# Mutating a nanobody against a Rhodopseudomonas ABM domain

The target is an ABM domain-containing protein from Rhodopseudomonas.

Target sequence: METDQARAIHLKLRCRGPDGQDLIDYLREAAPFYQELPGVTIRLLRNVERPGEFVEIVEYATREAFDADQIRIAEDQQMLKLLGRWRALLTDPPVVEHYEDISTSIG

Starting nanobody, numbered sequentially rather than by an antibody scheme: QVQLVETGGGLVQAGGSLRLSCAASGRTSSISAVAWFRQAPGTEREFVALIVLEKVPKYADSVKGRFVISRDNDKNMAYLQMNSLKSEDTAIYYCGAILRYIGGEELEEEDVNYWGQGTQVTVSS

Co-folded model of the target and the binder:
């Protein structure tokens, strides 16, 4: 049964500006709001070779957390405002990859 | 891997109604949103409607008030009820599955992870 499996979304981001500081500043404000949903954790990785490029990782502990965030992204007014600001920081649409955690498959 | 199959297309008189269905199979629990797009000859595939989970629908302006999208996750089905059809609605209609919705009132083709093969809708005057 795959419905309760932990998941991660990788968002590969290319930011406006020389080093992506605006994204870092945005997430300092936004990540606490994102993480108010139980089971949602944000990580941010910067590309060492290309400092304006990042991977934003959204981890969901359960399918319920993922679904709740999908509804929030679709209709929560504060999330809609935040996502508009987030999109304005990017030069290109994000590249979105969706992973399930299969660590139990390896022990 | 998700497979999508559209049904319900056909020939209909202007002002009439059709209901399109999209049956999903495979790893369907990974689907967050389902969308319908359409393509008329000589045009690009254009967004029609999407629904996030079973709960939040969104529509292109050209179809608002005439089309209703819905979804039944227990049956792995999505539906597009098309009412008050116009000749301009003539197109091949495609359903698409989205593994993670990242916001927006409309989608681009690049947002769709899996496509069906399409079903023809022809609206005659």
């Amino acid at each position: 049964m795959e419905t309760d499996q932990a998941r991660a979304i990788h968002l590969k981001l290319r930011c406006r500006g020389p080093d992506g500081q605006d994204l870092i500043d945005y997430l300092r404000e936004a990540a606490p709001f994102y993480q108010e949903l139980p089971g949602v954790t944000i990580r941010l990785l910067r590309n060492v070779e290309r400092p304006g490029e990042f991977v934003e990782i959204v981890e969901y502990a359960t399918r319920e957390a993922f679904d709740a965030d999908q509804i929030r992204i679709a209709e929560d007014q504060q999330m809609l405002k935040l996502l508009g600001r987030w999109r304005a920081l990017l030069t290109d649409p994000p590249v979105v990859e969706h992973y399930e955690d299969i660590s139990t498959s390896i022990g | 891997q998700v497979q999508l199959v559209e049904t319900g297309g056909g020939l209909v008189q202007a002002g009439g109604s059709l209901r399109l269905s999209c049956a999903a199979s495979g790893r369907t629990s990974s689907i967050s949103a389902v969308a319908w797009f359409r393509q008329a000859p000589g045009t690009e595939r254009e967004f029609v409607a999407l629904i996030v989970l079973e709960k939040v629908p969104k529509y292109a302006d050209s179809v608002k008030g005439r089309f209703v999208i819905s979804r039944d996750n227990d049956k792995n089905m999505a539906y597009l009820q098309m009412n008050s059809l116009k000749s301009e609605d003539t197109a091949i209609y495609y359903c698409g599955a989205i593994l993670r919705y990242i916001g927006g009132e409309e989608l681009e083709e690049e947002d769709v992870n899996y496509w069906g093969q399409g079903t023809q809708v022809t609206v005659s005057s």

All structures and effects on binding here are computational predictions, not measurements.

## The three loops and the helix around target Gln70

The first variant carries the binder mutations Val52→Leu in CDR2 and Tyr101→Phe in CDR3. Val52 rests against target Gln70 and Ala74, while Tyr101 touches target Ile73 and Ala74 and makes a backbone hydrogen bond to Gln70. With these mutations, the binder likely ranks far below the starting design, which remains the baseline. No reliable bound arrangement emerges, so contacts cannot show which of these seemingly mild changes is responsible.

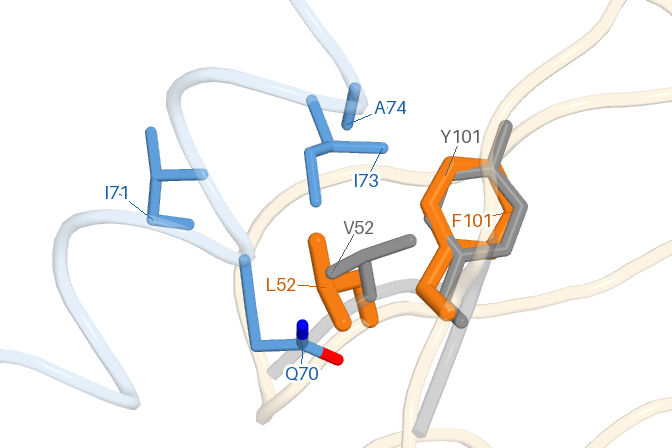
Tyr101→Phe and Val52→Leu, with old side chains in gray, new ones in orange, and target Gln70, Ile73 and Ala74 in blue. These views use one predicted model apiece and draw its polar contacts as dashes; only those that persist from model to model count as bonds in the text.

The next variant pairs Ser29→Asn in CDR1 with Leu53→Ile. Ser29 touches and hydrogen-bonds to target Glu2 and has a backbone hydrogen bond to target Arg63; Leu53 lies against target Asp67 and Ile71. The complex is predicted to hold about as well as before, and the baseline stays. Asn29 keeps only the Arg63 bond, Ile53 adds contact with target Gln70, and binder Val56 leaves target Ile71. The gain and losses may roughly cancel.

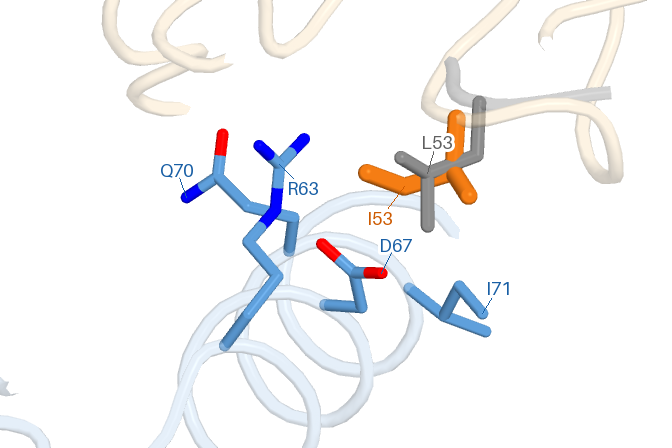
Leu53→Ile beside target Asp67, Gln70 and Ile71.

Ser32→Tyr enlarges a CDR1 residue that sits against target Phe66 and hydrogen-bonds to target Gln70. The prediction is a much looser binder than the baseline. The nanobody can no longer be placed with confidence, plausibly because a ring is hard to accommodate so close to the helix.

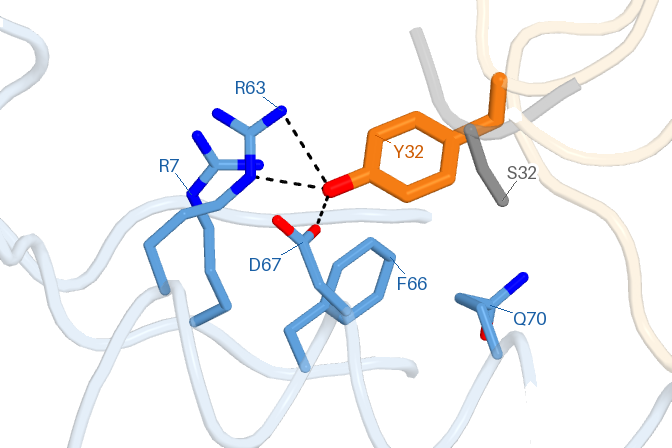
Ser32→Tyr near target Arg63, Phe66, Asp67 and Gln70.

## The target strands and the end of the helix

Leu99→Ile and Ile102→Val both alter CDR3. Leu99 makes a backbone hydrogen bond to target His98, while Ile102 makes one to target Arg87 and touches target Pro94 and Val96. With this pair, the binder likely ranks below the baseline. Ile99 trades its bond for simple contact with His98, and the shorter Val102 no longer reaches Pro94. Either loss could contribute.

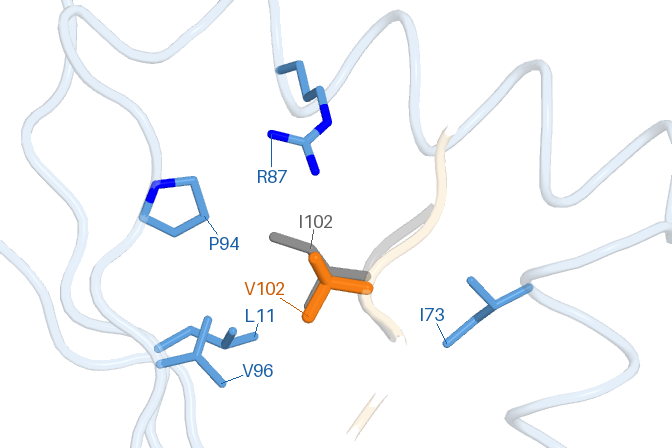
Ile102→Val among target Arg87, Pro94 and Val96.

Val56→Phe changes a CDR2 residue that meets target Ile71, Ala74 and Glu75 at the end of the helix. Owing to this mutation, the modelled complex weakens. Phe56 touches the same residues, but binder Val52 loses target Gln70 and binder Lys55 loses target Ile71. The ring seems to displace its neighbours without finding a new partner.

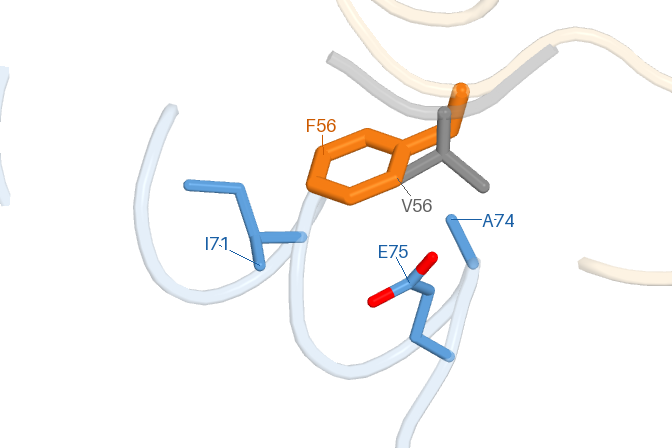
Val56→Phe beside target Ile71, Ala74 and Glu75.

Ser30→Asp comes together with Ile102→Leu. Ser30 only grazes target Arg7 and His98, while Ile102 lies against target Pro94 and Val96 and has its backbone bond to Arg87. This variant is predicted to bind more tightly and becomes the baseline, carrying both mutations forward. Asp30 forms a salt bridge with Arg7, though it also approaches the like charge of target Glu100. Leu102 exchanges Pro94 for target Leu11, and binder Gly103 loses its backbone bond to Arg87. The charge pair, the new hydrophobic contact or both may explain the gain.

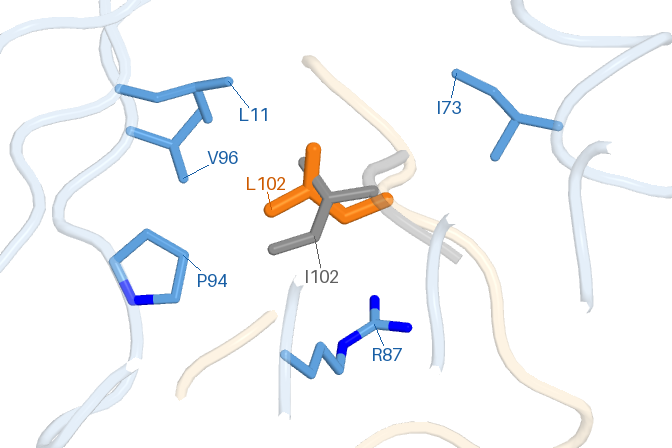
Ile102→Leu among target Leu11, Arg87, Pro94 and Val96.

## Around target Phe66, Ile71 and Ile73

Asp30→Glu lengthens the partner of target Arg7, and Tyr101→Met replaces the ring lying on target Ile73 and Ala74. With both mutations, the binder likely ranks below the baseline. Glu30 has no stable contact, and Met101 keeps only the backbone bond to target Gln70. Other contacts shift, including a new salt bridge from binder Asp111 to target Arg87, but apparently do not make up for these losses.

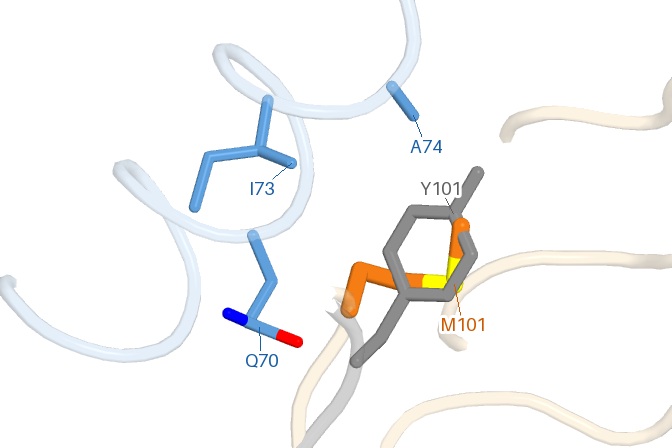
Tyr101→Met beside target Gln70, Ile73 and Ala74.

Ser32→Val is combined with Arg100→Leu. Ser32 touches target Phe66 and hydrogen-bonds to Gln70, and in this baseline Arg100 lies against target Ile9, Val96 and His98. The complex is expected to stay about as stable as before, and neither mutation is kept. Val32 contacts Phe66 and Gln70 without the hydrogen bond, while Leu100 touches Ile9, Phe66 and Val96. A positive charge at binder position 100 thus appears dispensable, although one mutation could be masking the other.

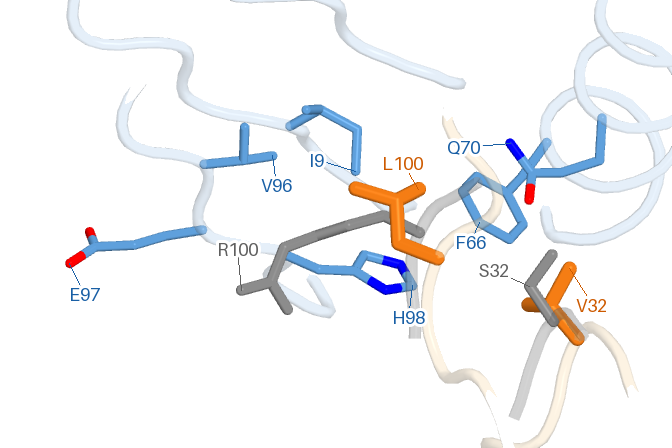
Arg100→Leu and Ser32→Val near target Ile9, Phe66, Gln70 and Val96.

Ser32→Ile alone replaces the same serine beside target Phe66 and Gln70. The computed outcome is a looser binder than the baseline. Ile32 touches both residues and target His98, but the hydrogen bond is gone and binder Arg100 loses target Ile9. Added contact probably fails to pay for a lost polar bond and a crowded neighbour.

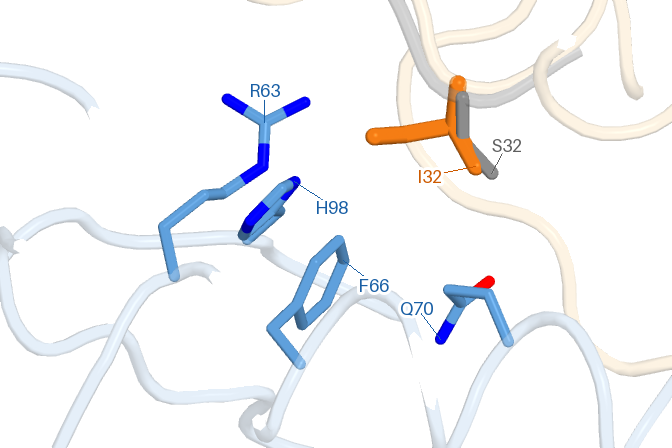
Ser32→Ile beside target Phe66, Gln70 and His98.

Tyr101→Thr and Gly103→Glu change the residue covering target Ile73 and Ala74 and a glycine that only brushes target Ile73 and Arg87. With these mutations, the binder likely ranks far below the baseline. There is no dependable model of the complex. Threonine may be too short to cover the helix, or the loop may need glycine's flexibility.

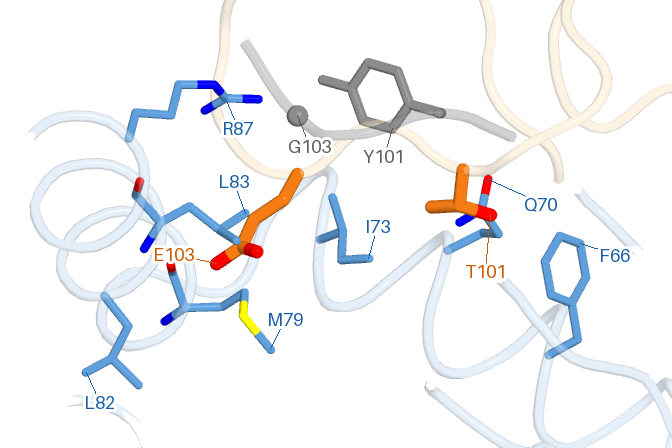
Tyr101→Thr and Gly103→Glu, laid onto the baseline's pose, near target Gln70, Ile73, Leu83 and Arg87.

Leu53→Gln accompanies Leu99→Ile. Leu53 rests on target Asp67 and Ile71, and Leu99 has its backbone bond to target His98. Owing to the pair, the complex is predicted to weaken. Gln53 keeps only Ile71, which binder Val56 ceases to touch, and Ile99 again exchanges its bond for packing. Both variants containing Ile99 fare worse, hinting that branching near the backbone is unwelcome there, but neither isolates it.

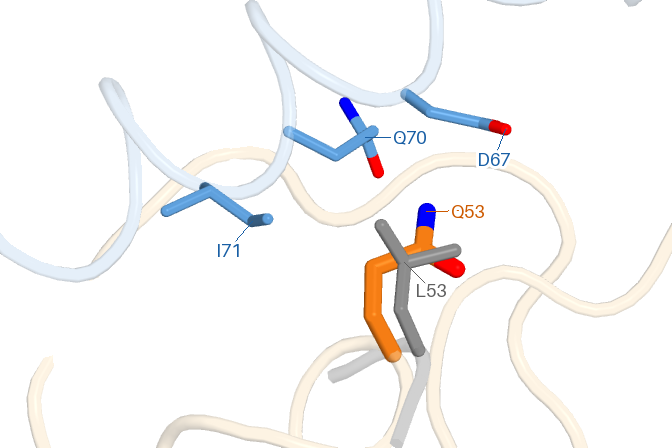
Leu53→Gln beside target Asp67, Gln70 and Ile71.

Asp30→Glu is now paired with Tyr101→Arg, changing the residues that meet target Arg7 and target Ile73 and Ala74, respectively. This variant is predicted to bind far more loosely than the baseline. Glu30 preserves the salt bridge this time, but Arg101 retains only the backbone bond to target Gln70, and binder Leu102 loses its bond to target Arg87. Only position 101 differs from the earlier Glu30 variant, so arginine appears poorer than methionine, probably because it brings charge to a nonpolar patch.

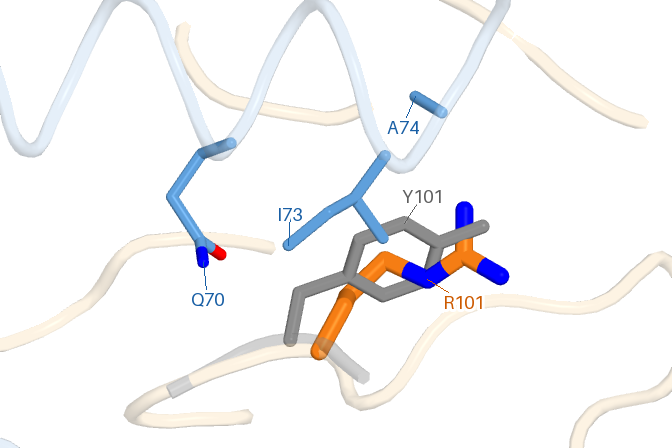
Tyr101→Arg beside target Gln70, Ile73 and Ala74.

Lys55→Gln changes a CDR2 residue touching target Ile71, while Tyr101→Leu replaces the ring on target Ile73 and Ala74. With these two, the binder likely ranks alongside the baseline, which is retained. Gln55 still touches Ile71, and amid several shifts elsewhere Leu101 keeps Ile73 and the backbone bond to target Gln70. Methionine and arginine both lose Ile73, which suggests that this hydrophobic contact matters more than a ring as such.

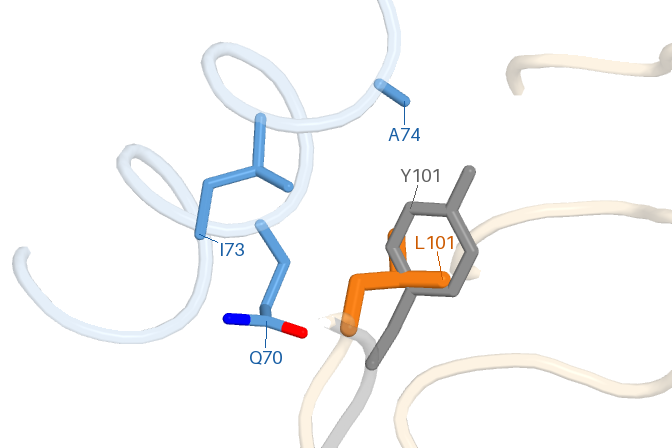
Tyr101→Leu beside target Gln70, Ile73 and Ala74.

## CDR3 and target Ile9, Leu11 and Tyr60

Arg100→Lys and Asp111→Glu each preserve a charge. Arg100 lies against target Ile9, Val96 and His98, whereas Asp111 has no lasting target contact. Owing to these mutations, the modelled complex strengthens, and both enter the baseline. Lys100 touches target Ile9, Phe66 and Gln70 and hydrogen-bonds to target Tyr60. Binder Ser32 gains packing against Gln70, while binder Val56 and Leu102 lose target Ile71 and Val96, respectively. Glu111 still has no steady partner, so lysine is the more plausible cause, though the two are not separated.

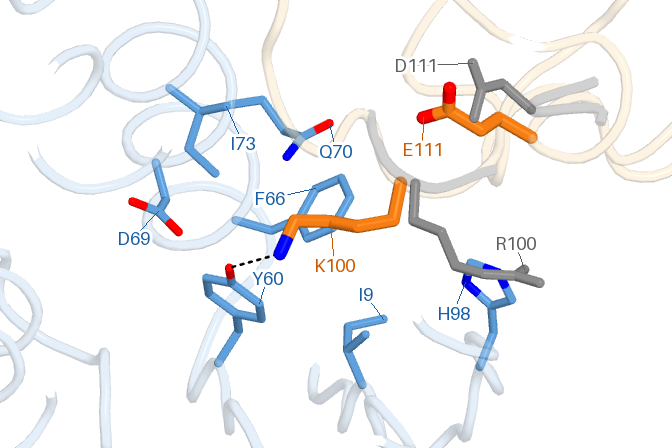
Arg100→Lys and Asp111→Glu, with target Ile9, Tyr60, Phe66 and Gln70.

Leu99→Val shortens a side chain now resting on target His98, and Leu102→Gly removes one that touches target Leu11, at a position with a backbone bond to target Arg87. The prediction is a much looser binder than the baseline. No trustworthy placement results. Glycine may both empty a hydrophobic site and slacken the loop, but Val99 could share the blame.

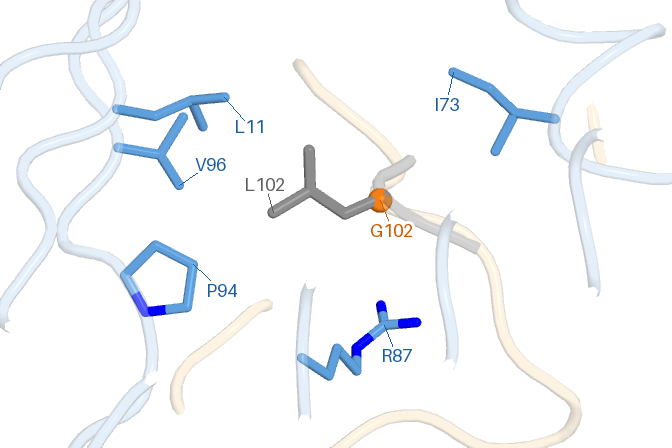
Leu102→Gly, laid onto the baseline's pose, near target Leu11, Arg87 and Val96.

Lys100→Tyr alone replaces the residue that contacts target Ile9, Phe66 and Gln70 and bonds to target Tyr60. With this mutation, the binder likely ranks above the baseline, and Tyr100 is carried forward. It keeps all those interactions and adds packing against target Tyr60 and Val96, while binder Val56 regains target Ile71. Tyrosine probably suits this largely hydrophobic site because its ring fills space while its hydroxyl can still form a hydrogen bond.

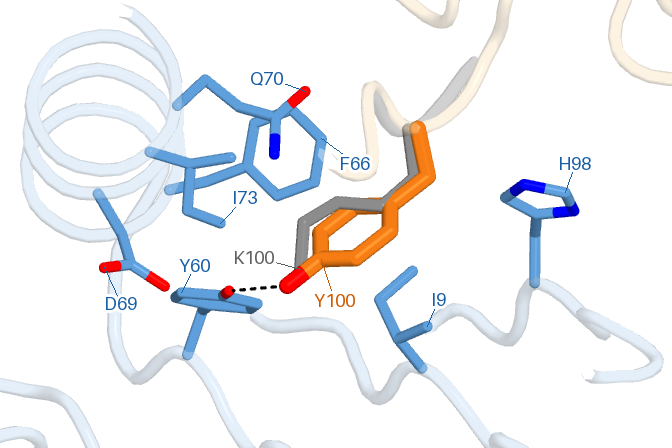
Lys100→Tyr among target Ile9, Tyr60, Phe66 and Gln70.

## The helix face at target Gln70 and Ala74

Ser32→Tyr and Val52→Tyr enlarge two residues that share target Gln70, with Ser32 also touching target Phe66 and Val52 target Ala74. Owing to the pair, the complex is predicted to weaken greatly. Tyr32 loses the hydrogen bond to Gln70 but forms others to target Arg63 and Asp67, and Tyr52 lies on target Ala74 and Glu75. Meanwhile binder Leu53 loses Asp67, and binder Lys55 and Val56 lose target Ile71. The rings seem to prop CDR2 away from the helix.

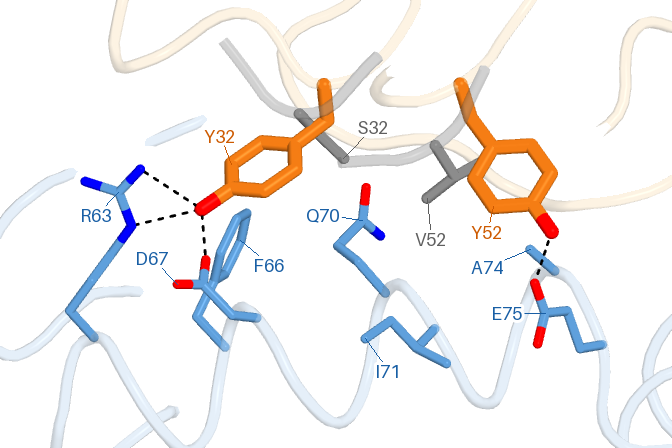
Ser32→Tyr and Val52→Tyr along target Arg63, Phe66, Asp67, Gln70, Ala74 and Glu75.

Val52→Pro alters the contact with target Gln70 and Ala74, and Tyr100→His replaces the ring set among target Ile9, Tyr60, Phe66, Gln70 and Val96. This variant is expected to bind far more loosely than the baseline. Its bound structure is too uncertain to interpret. Proline might distort CDR2, and the smaller, more polar histidine might fill the site poorly.

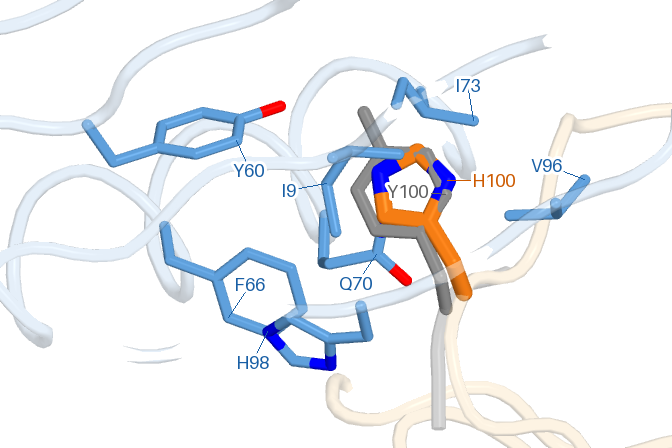
Tyr100→His among target Ile9, Tyr60, Phe66 and Val96.

## The whole interface

The best design is the Lys100→Tyr variant, which differs from the start by Ser30→Asp, Arg100→Tyr, Ile102→Leu and Asp111→Glu. It is predicted to bind far better than the starting nanobody, with a confidently modelled interface.

Final sequence: QVQLVETGGGLVQAGGSLRLSCAASGRTSDISAVAWFRQAPGTEREFVALIVLEKVPKYADSVKGRFVISRDNDKNMAYLQMNSLKSEDTAIYYCGAILYYLGGEELEEEEVNYWGQGTQVTVSS

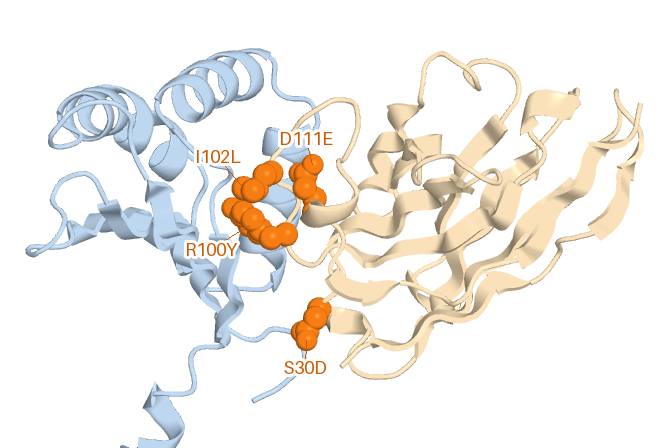
The final complex, with the target in pale blue, the binder in pale orange and the side chains that differ from the start as orange spheres.

The predictions favor a binder whose CDR3 covers the hydrophobic surface spanning the target's helices and strands. The clearest preference is tyrosine at binder position 100, packed against target Ile9, Phe66 and Val96 and hydrogen-bonded to target Tyr60. Position 101 appears to need contact with target Ile73, which tyrosine or leucine supplies. Leucine at 102, near target Val96, and aspartate at 30, facing target Arg7, are favored as a pair. Binder Glu111 has no demonstrated role of its own.

Along the helix, the predictions favor keeping a small, hydrogen-bonding serine at binder position 32 and the aliphatic Val52, Leu53 and Val56 in CDR2. They disfavor isoleucine or tyrosine at 32, phenylalanine at 56 and arginine at 101. On the weaker evidence of paired mutations, they also discourage replacing binder Val52, Leu99 or Gly103, lengthening Asp30 or shrinking Leu102. On this target, extra bulk appears useful where it fills available space and leaves neighbouring contacts in place.